# Fitting a nanobody to a RelE/ParE family toxin

How do you cover a patch of protein where greasy and aromatic side chains lie among charged ones? Burying the first kind is usually favorable, while burying the second costs energy unless a partner replaces the lost water. That was the problem posed by this site on a type II toxin-antitoxin system RelE/ParE family toxin from Verrucomicrobiota.

The target: MSRTLLYHSAIQREIRGILNYYEDISEQLADDFWDELTSAFDYARRFPFLHHFDPSGRRRCNLKRFPYHFLFLVTDLEIKVTVVRHNSRNPDYGALRR

The starting nanobody: QVQLVESGGGLVQPGGSLRLSCAASGSAFLLFIMGWYRQAPGEQRESVASMNYRGNAKYADSVKGRFTISRDNAKNTVALQMNSLKPEDTAVYYCHARDPTNYPGGSYWGQGTQVTVSS

The two are predicted to dock like this:
């Protein structure tokens, strides 16, 4: 059973902002962030229930090298990423997105 | 997830130029490999050009040096500049988006725009 990976409409703006930040430091850092983030999306899609819950009640995936995490929803057919945010961001930011 | 709408097709003389545009609506355009395919009557659909989020482009041998793909991640658009057009470039051109992190899906197509190169 393979779930489809979906993204809230705000995800692009959030990722673009982070990539811009790392691109200003070096293109390699931005590429490394991209590679880790997209691998983590795929891992969350394949193994959603191995991910712990955020206090908001959404499932959470922490990146290892970068101080970011994302929250996601799981249904029988879909995984939806609803926010990508810095670990120090206000925990209410994006937490209720569907 | 993603809807794609092409524009800019038309009739042009050999040696002329045309610029195709594709507007994407929906989520996460940045994550997608964007590209252009074409299909002439009676032929298989073939890849023309593609571009990843980093701006790295790939081209079919038949169009290298004549066609240029570009994308604007802020406006969610992808374009194909076609120069030095030849009659063999006549085809329906399709915008294509693929999310490389989805399995097995994540592929989306536009409706196509006709390009005709003739005298």
């Amino acid at each position: 059973m393979s779930r489809t990976l979906l993204y809230h409409s705000a995800i692009q703006r959030e990722i673009r902002g982070i990539l811009n930040y790392y691109e200003d430091i070096s293109e390699q850092l931005a590429d490394d962030f991209w590679d880790e983030l997209t691998s983590a999306f795929d891992y969350a899609r394949r193994f959603p229930f191995l991910h712990h819950f955020d206090p908001s009640g959404r499932r959470r995936c922490n990146l290892k090298r970068f101080p970011y995490h994302f929250l996601f929803l799981v249904t029988d057919l879909e995984i939806k990423v609803t926010v990508v945010r810095h670990n120090s961001r206000n925990p209410d930011y994006g937490a209720l997105r569907r | 997830q993603v809807q794609l709408v092409e524009s800019g097709g038309g009739l042009v003389q050999p040696g002329g130029s045309l610029r195709l545009s594709c507007a994407a609506s929906g989520s996460a355009f940045l994550l997608f490999i964007m590209g252009w395919y074409r299909q002439a009557p009676g032929e298989q659909r073939e890849s023309v050009a593609s571009m990843n989020y980093r701006g790295n482009a790939k081209y079919a041998d038949s169009v290298k040096g004549r066609f240029t793909i570009s994308r604007d991640n802020a406006k969610n658009t992808v374009a194909l500049q076609m120069n030095s057009l030849k009659p063999e470039d006549t085809a329906v051109y399709y915008c294509h988006a693929r999310d490389p992190t989805n399995y097995p899906g994540g592929s989306y197509w536009g409706q196509g725009t006709q390009v005709t190169v003739s005298s």

Every structure here, and every gain, loss or tie, was estimated by computer rather than measured. At each step, a script changed the best design so far, which I'll call the template. Numbering runs sequentially along each chain, without an antibody scheme, and the changed residues are always the binder's.

## Y103→M

We begin in CDR3, where Y103 made a backbone hydrogen bond to target R45. With methionine there, the design ranked lower. It could not be placed reliably on the target. Methionine offers the same backbone, so the ring may have helped position the loop.

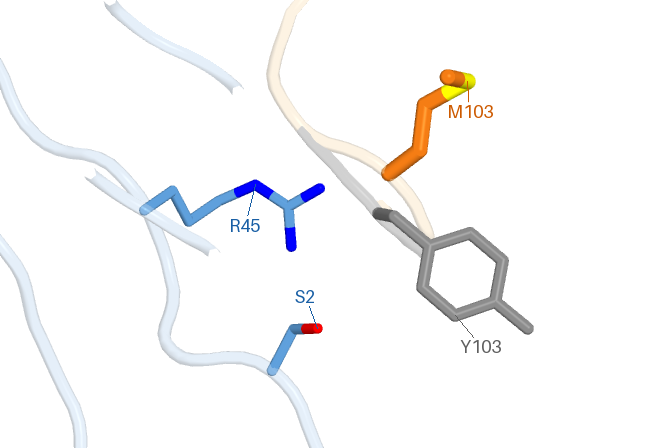
Y103→M near target S2 and R45, with the old side chain gray, the new one orange and target residues blue. These views use one predicted model apiece and draw its polar contacts as dashes; the text counts only contacts that most of the models share.

## S27→R and A28→K

In CDR1, S27 hydrogen-bonded to the backbone of target Y7 and touched target S9, while A28 rested against that same tyrosine. The predicted effect of making both long and positively charged was strongly negative. No dependable arrangement emerged, perhaps because of crowding, though neither change was tested alone.

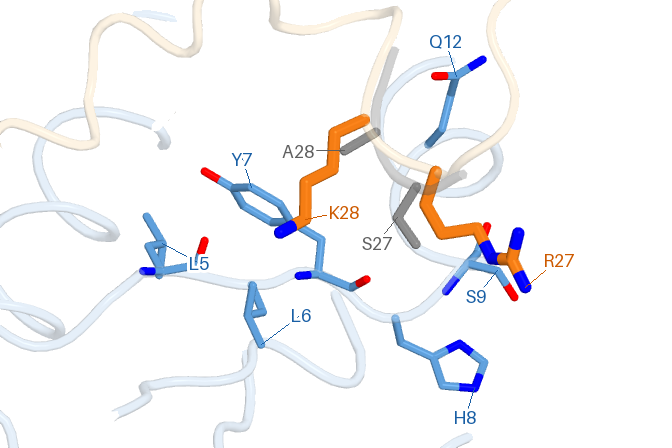
S27→R and A28→K, overlaid on the template's pose, near target Y7, H8 and S9.

## F29→H and L31→R

F29 used its backbone to bond with target Q12, and L31 nestled among target Y7, I15 and W34. This pair ranked far lower. The model could not settle on a complex, and I would suspect the charge introduced into a hydrophobic cluster.

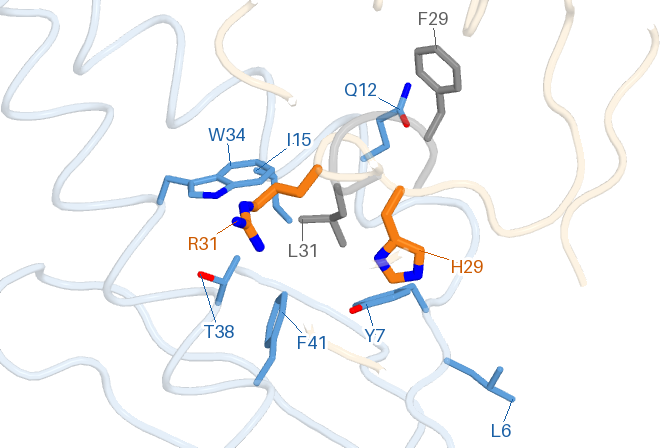
F29→H and L31→R, overlaid on the template's pose, near target Y7, Q12, I15 and W34.

## F29→R and L31→P

The same positions, facing target Q12 and that cluster, next received arginine and proline. The modelled interaction got much weaker, with no trustworthy placement. Proline may have distorted CDR1 while removing leucine's packing, but the arginine could also have contributed.

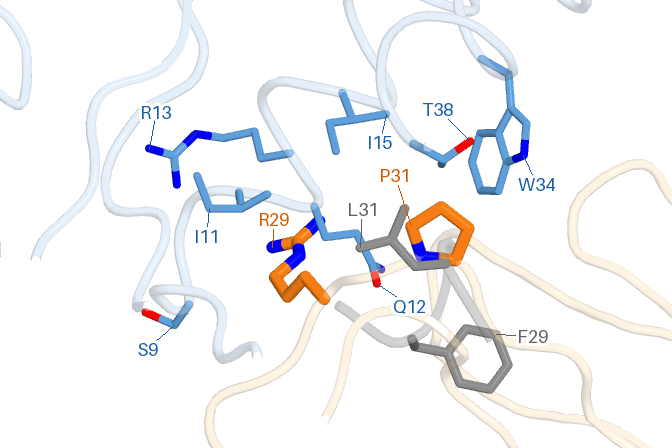
F29→R and L31→P, overlaid on the template's pose, near target Q12, I15 and W34.

## A28→Y

What about an aromatic ring where A28 met target Y7? The change was predicted to be harmful. Its contacts were uncertain, but tyrosine was plausibly too large for the space.

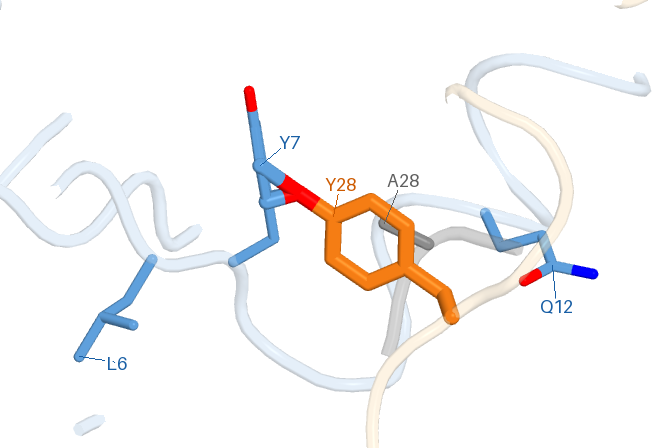
A28→Y beside target L6, Y7 and Q12.

## L30→R and Y53→L

L30 lay against target Q12, I15 and R16, with a backbone bond to Q12. In CDR2, Y53 covered target L19 and W34 and hydrogen-bonded to target D31. Replacing both had a strongly negative predicted effect. The binder found no clear position, possibly because two parts of its hydrophobic footing were disturbed at once.

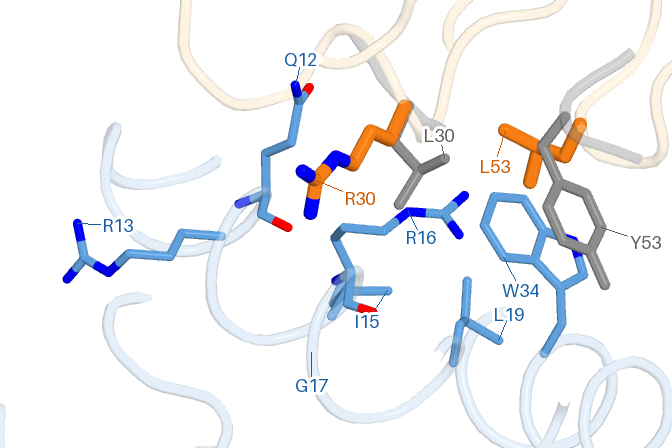
L30→R and Y53→L, overlaid on the template's pose, near target I15, R16, L19 and W34.

## L31→R

Here arginine alone replaced the leucine touching target Y7, I15 and W34. The design ranked far lower and lacked a reliable docking geometry. So this change sufficed without F29→H, probably because the cluster offered little compensation for burying a charge.

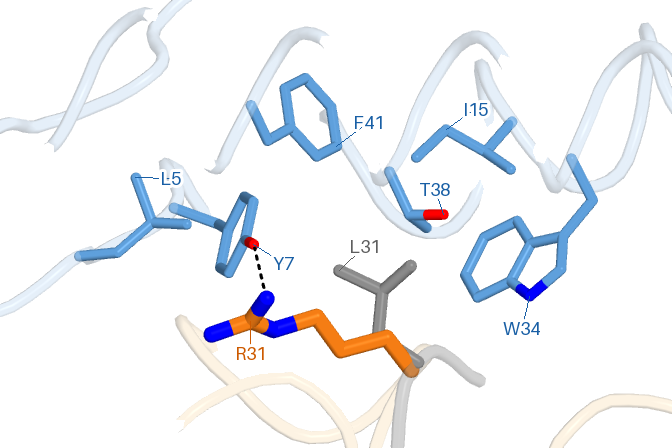
L31→R among target Y7, I15, W34 and F41.

## N52→D

N52, in CDR2, had no persistent contact with the target. Aspartate was predicted to be helpful, and this design became the template. D52 made no lasting contact either, although binder L31 gained packing against target F41. The contacts left the cause unclear; an effect on loop shape or overall charge was possible.

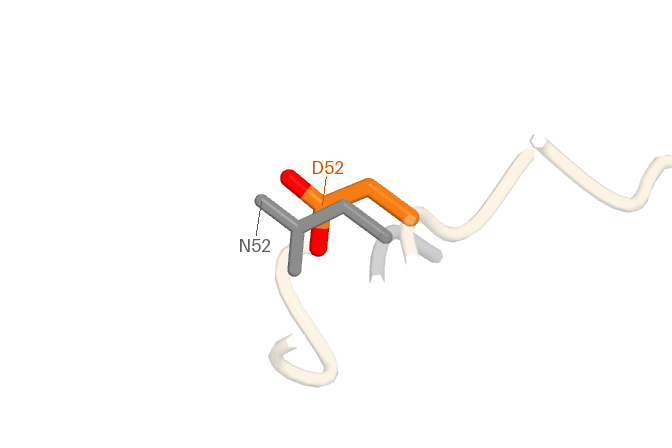
N52→D, with no target residue near enough to draw.

## Y53→F

This step removed the hydroxyl from Y53, whose ring lay on target L19 and W34. The modelled interaction got weaker. Phenylalanine kept both contacts, so packing did not explain the drop. The hydroxyl may have mattered near target D31, although the hydrogen bond seen at the start was not steady in this template.

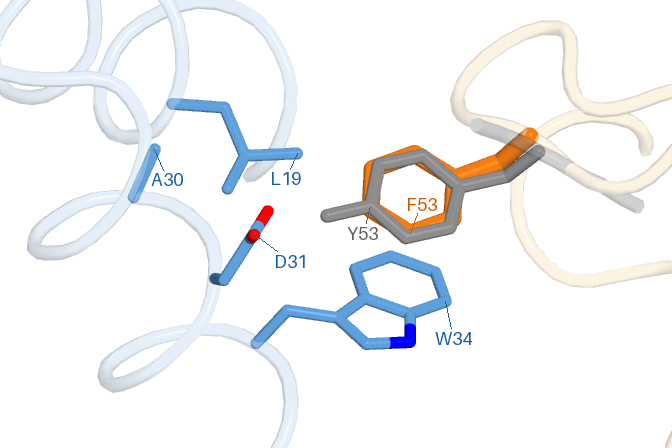
Y53→F near target L19, A30, D31 and W34.

## A28→M

A flexible methionine then replaced the alanine against target Y7, and the design ranked lower. M28 kept that contact and reached target I11 and Q12. However, binder L31 lost target I15 and F41, and binder D99 lost its hydrogen bond to target Y7. The extra bulk apparently unsettled its neighbors.

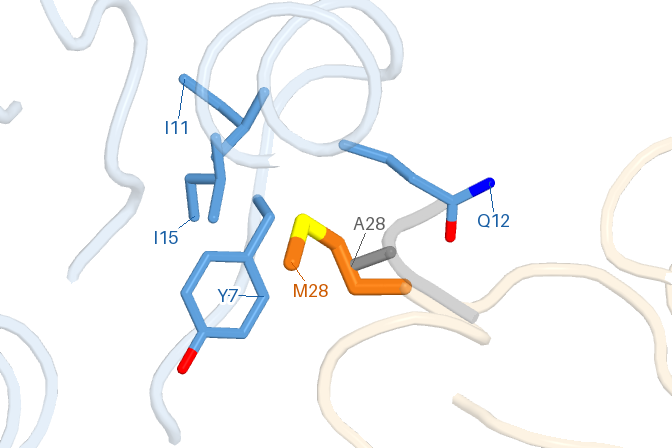
A28→M near target Y7, I11, Q12 and I15.

## D99→F and N102→D

In CDR3, D99 touched and hydrogen-bonded to target Y7, while N102 touched target L5 and bonded to its backbone. The predicted effect of this pair was strongly positive, and both joined N52→D in the template.

F99 now packed against target L5, T38 and F41, while D102 had no regular partner. In CDR2, Y53 gained hydrogen bonds to the target backbone at A30 and D31, and R54 gained one at E27. Binder L30 and L31 both lost target W34. Exchanging a charge for a ring on a largely nonpolar surface seemed a likely reason, but neither change was isolated.

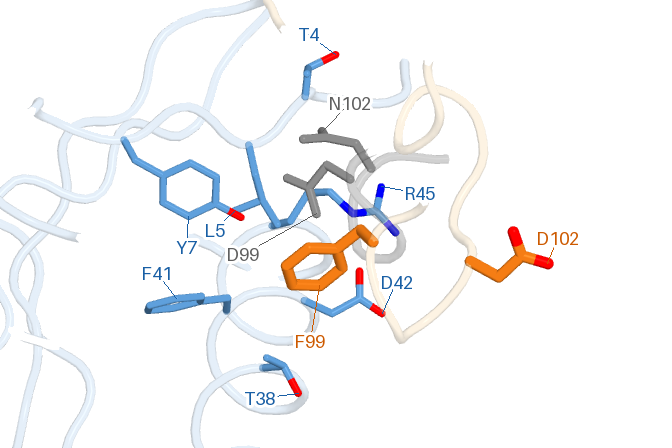
D99→F and N102→D near target L5, Y7, T38 and F41.

## L30→F

Next, a ring replaced L30, which touched target Q12, I15 and R16. The modelled interaction got much weaker. F30 kept the first two contacts and reached target W34, as did binder L31, but it lost target R16 and its backbone bond to target Q12. The broader side chain may have shifted CDR1.

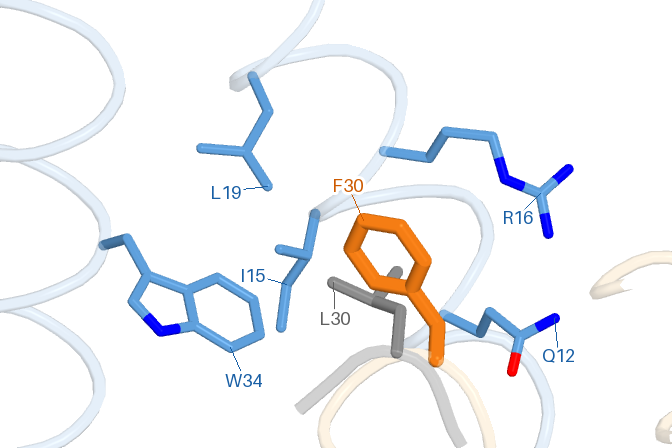
L30→F near target Q12, I15, R16 and W34.

## A28→Y and P100→I

A28 still touched target Y7, and P100, in CDR3, sat against target W34 and T38. Together, these changes were predicted to be very harmful. No convincing complex formed. Tyrosine had already fared poorly in an earlier template, and losing proline may have added to the cost.

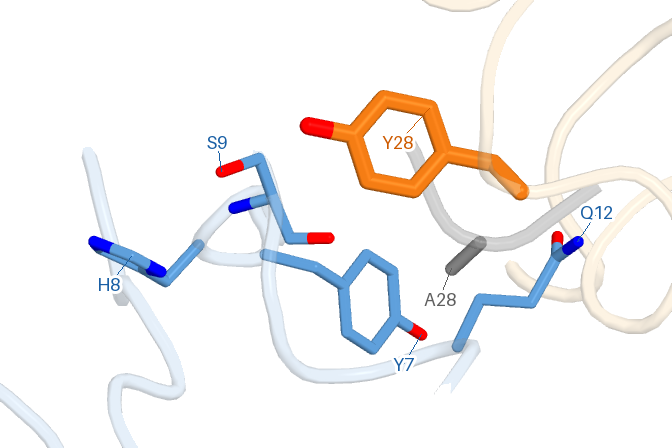
A28→Y near target Y7, H8, S9 and Q12.

## R54→S and F99→M

R54 formed salt bridges with target E23 and D31 and bonded to the backbone of target E27. F99 covered target L5, T38 and F41. With both replaced, the design ranked far lower. The binder sat differently, with S54 only grazing target Q12 and M99 against target L19, D31 and W34. Removing two separate anchors probably let it reorient.

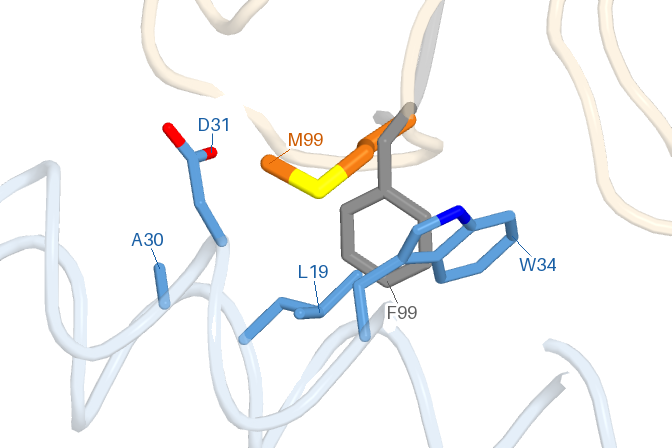
F99→M near target L19, D31 and W34, with the old binder overlaid on the new pose.

## G105→R

G105, in CDR3, only brushed target T4. Arginine there had a strongly negative predicted effect, leaving the binder's position unresolved. So faint a contact could hardly explain that. Perhaps the loop needed glycine's backbone freedom, or the new charge was repelled by target R45.

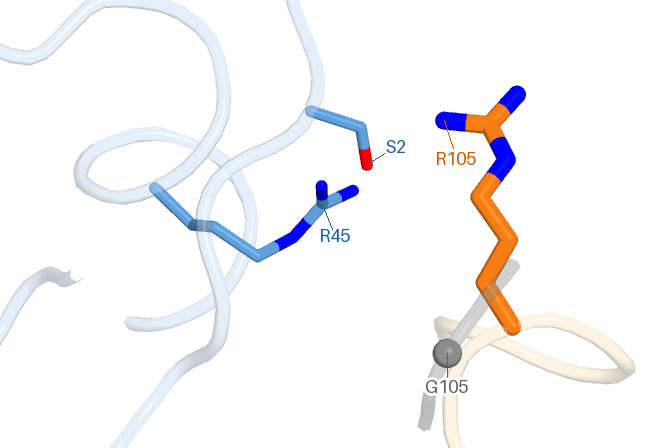
G105→R near target S2 and R45.

## P100→V

Valine replaced the proline lying against target W34 and T38. The change was predicted to be harmless, ranking about level, and the template kept proline. V100 touched only target T38. Binder L30 and L31 regained target W34, and R54 gained packing on target D31, while L30 lost target R16 and binder Y53 lost its bonds to the target backbone. These shifts may have cancelled out.

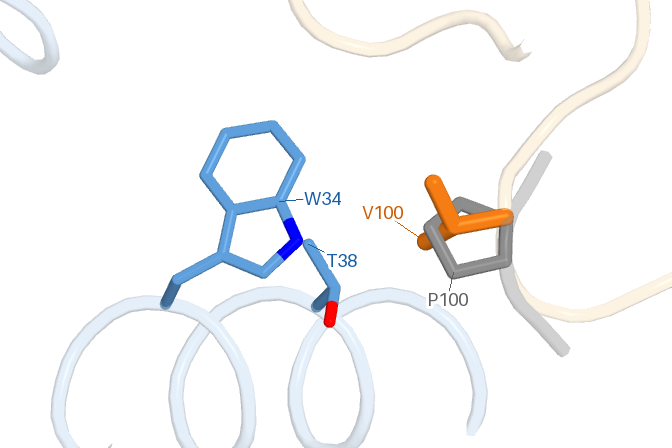
P100→V beside target W34 and T38.

## N52→D, D99→F and N102→D together

The best design overall carried these three changes. It ranked far higher than the start, and its interface was predicted with moderate confidence.

Its sequence: QVQLVESGGGLVQPGGSLRLSCAASGSAFLLFIMGWYRQAPGEQRESVASMDYRGNAKYADSVKGRFTISRDNAKNTVALQMNSLKPEDTAVYYCHARFPTDYPGGSYWGQGTQVTVSS

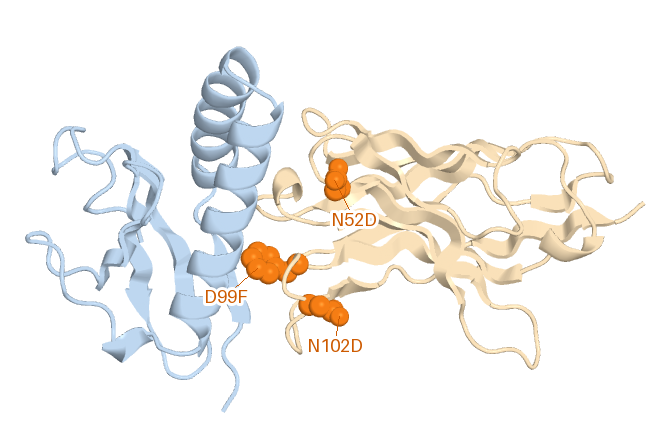
The final complex, with the target pale blue, the binder pale orange and the side chains from N52→D, D99→F and N102→D as orange spheres.

So what did this target want? In CDR1, the predictions favored a small residue at 28 against target Y7, and leucines at 30 and 31 around target I15. Hydrogen bonds from that loop's backbone and from framework N73 and N76 held target Q12.

In CDR2, they favored aspartate at 52 and tyrosine at 53, whose ring covered target L19 and W34 with polar partners nearby. Arginine at 54 suited the target's acidic E23 and D31, and phenylalanine at 99, in CDR3, suited its L5, T38 and F41, though both were tested only in pairs. Position 100 accepted proline or valine.

The predictions argued against added bulk at 28, a ring at 30, positive charge at 31 or 105, and giving up the tyrosines at 53 or 103. They favored side chains that fitted without displacing their neighbors.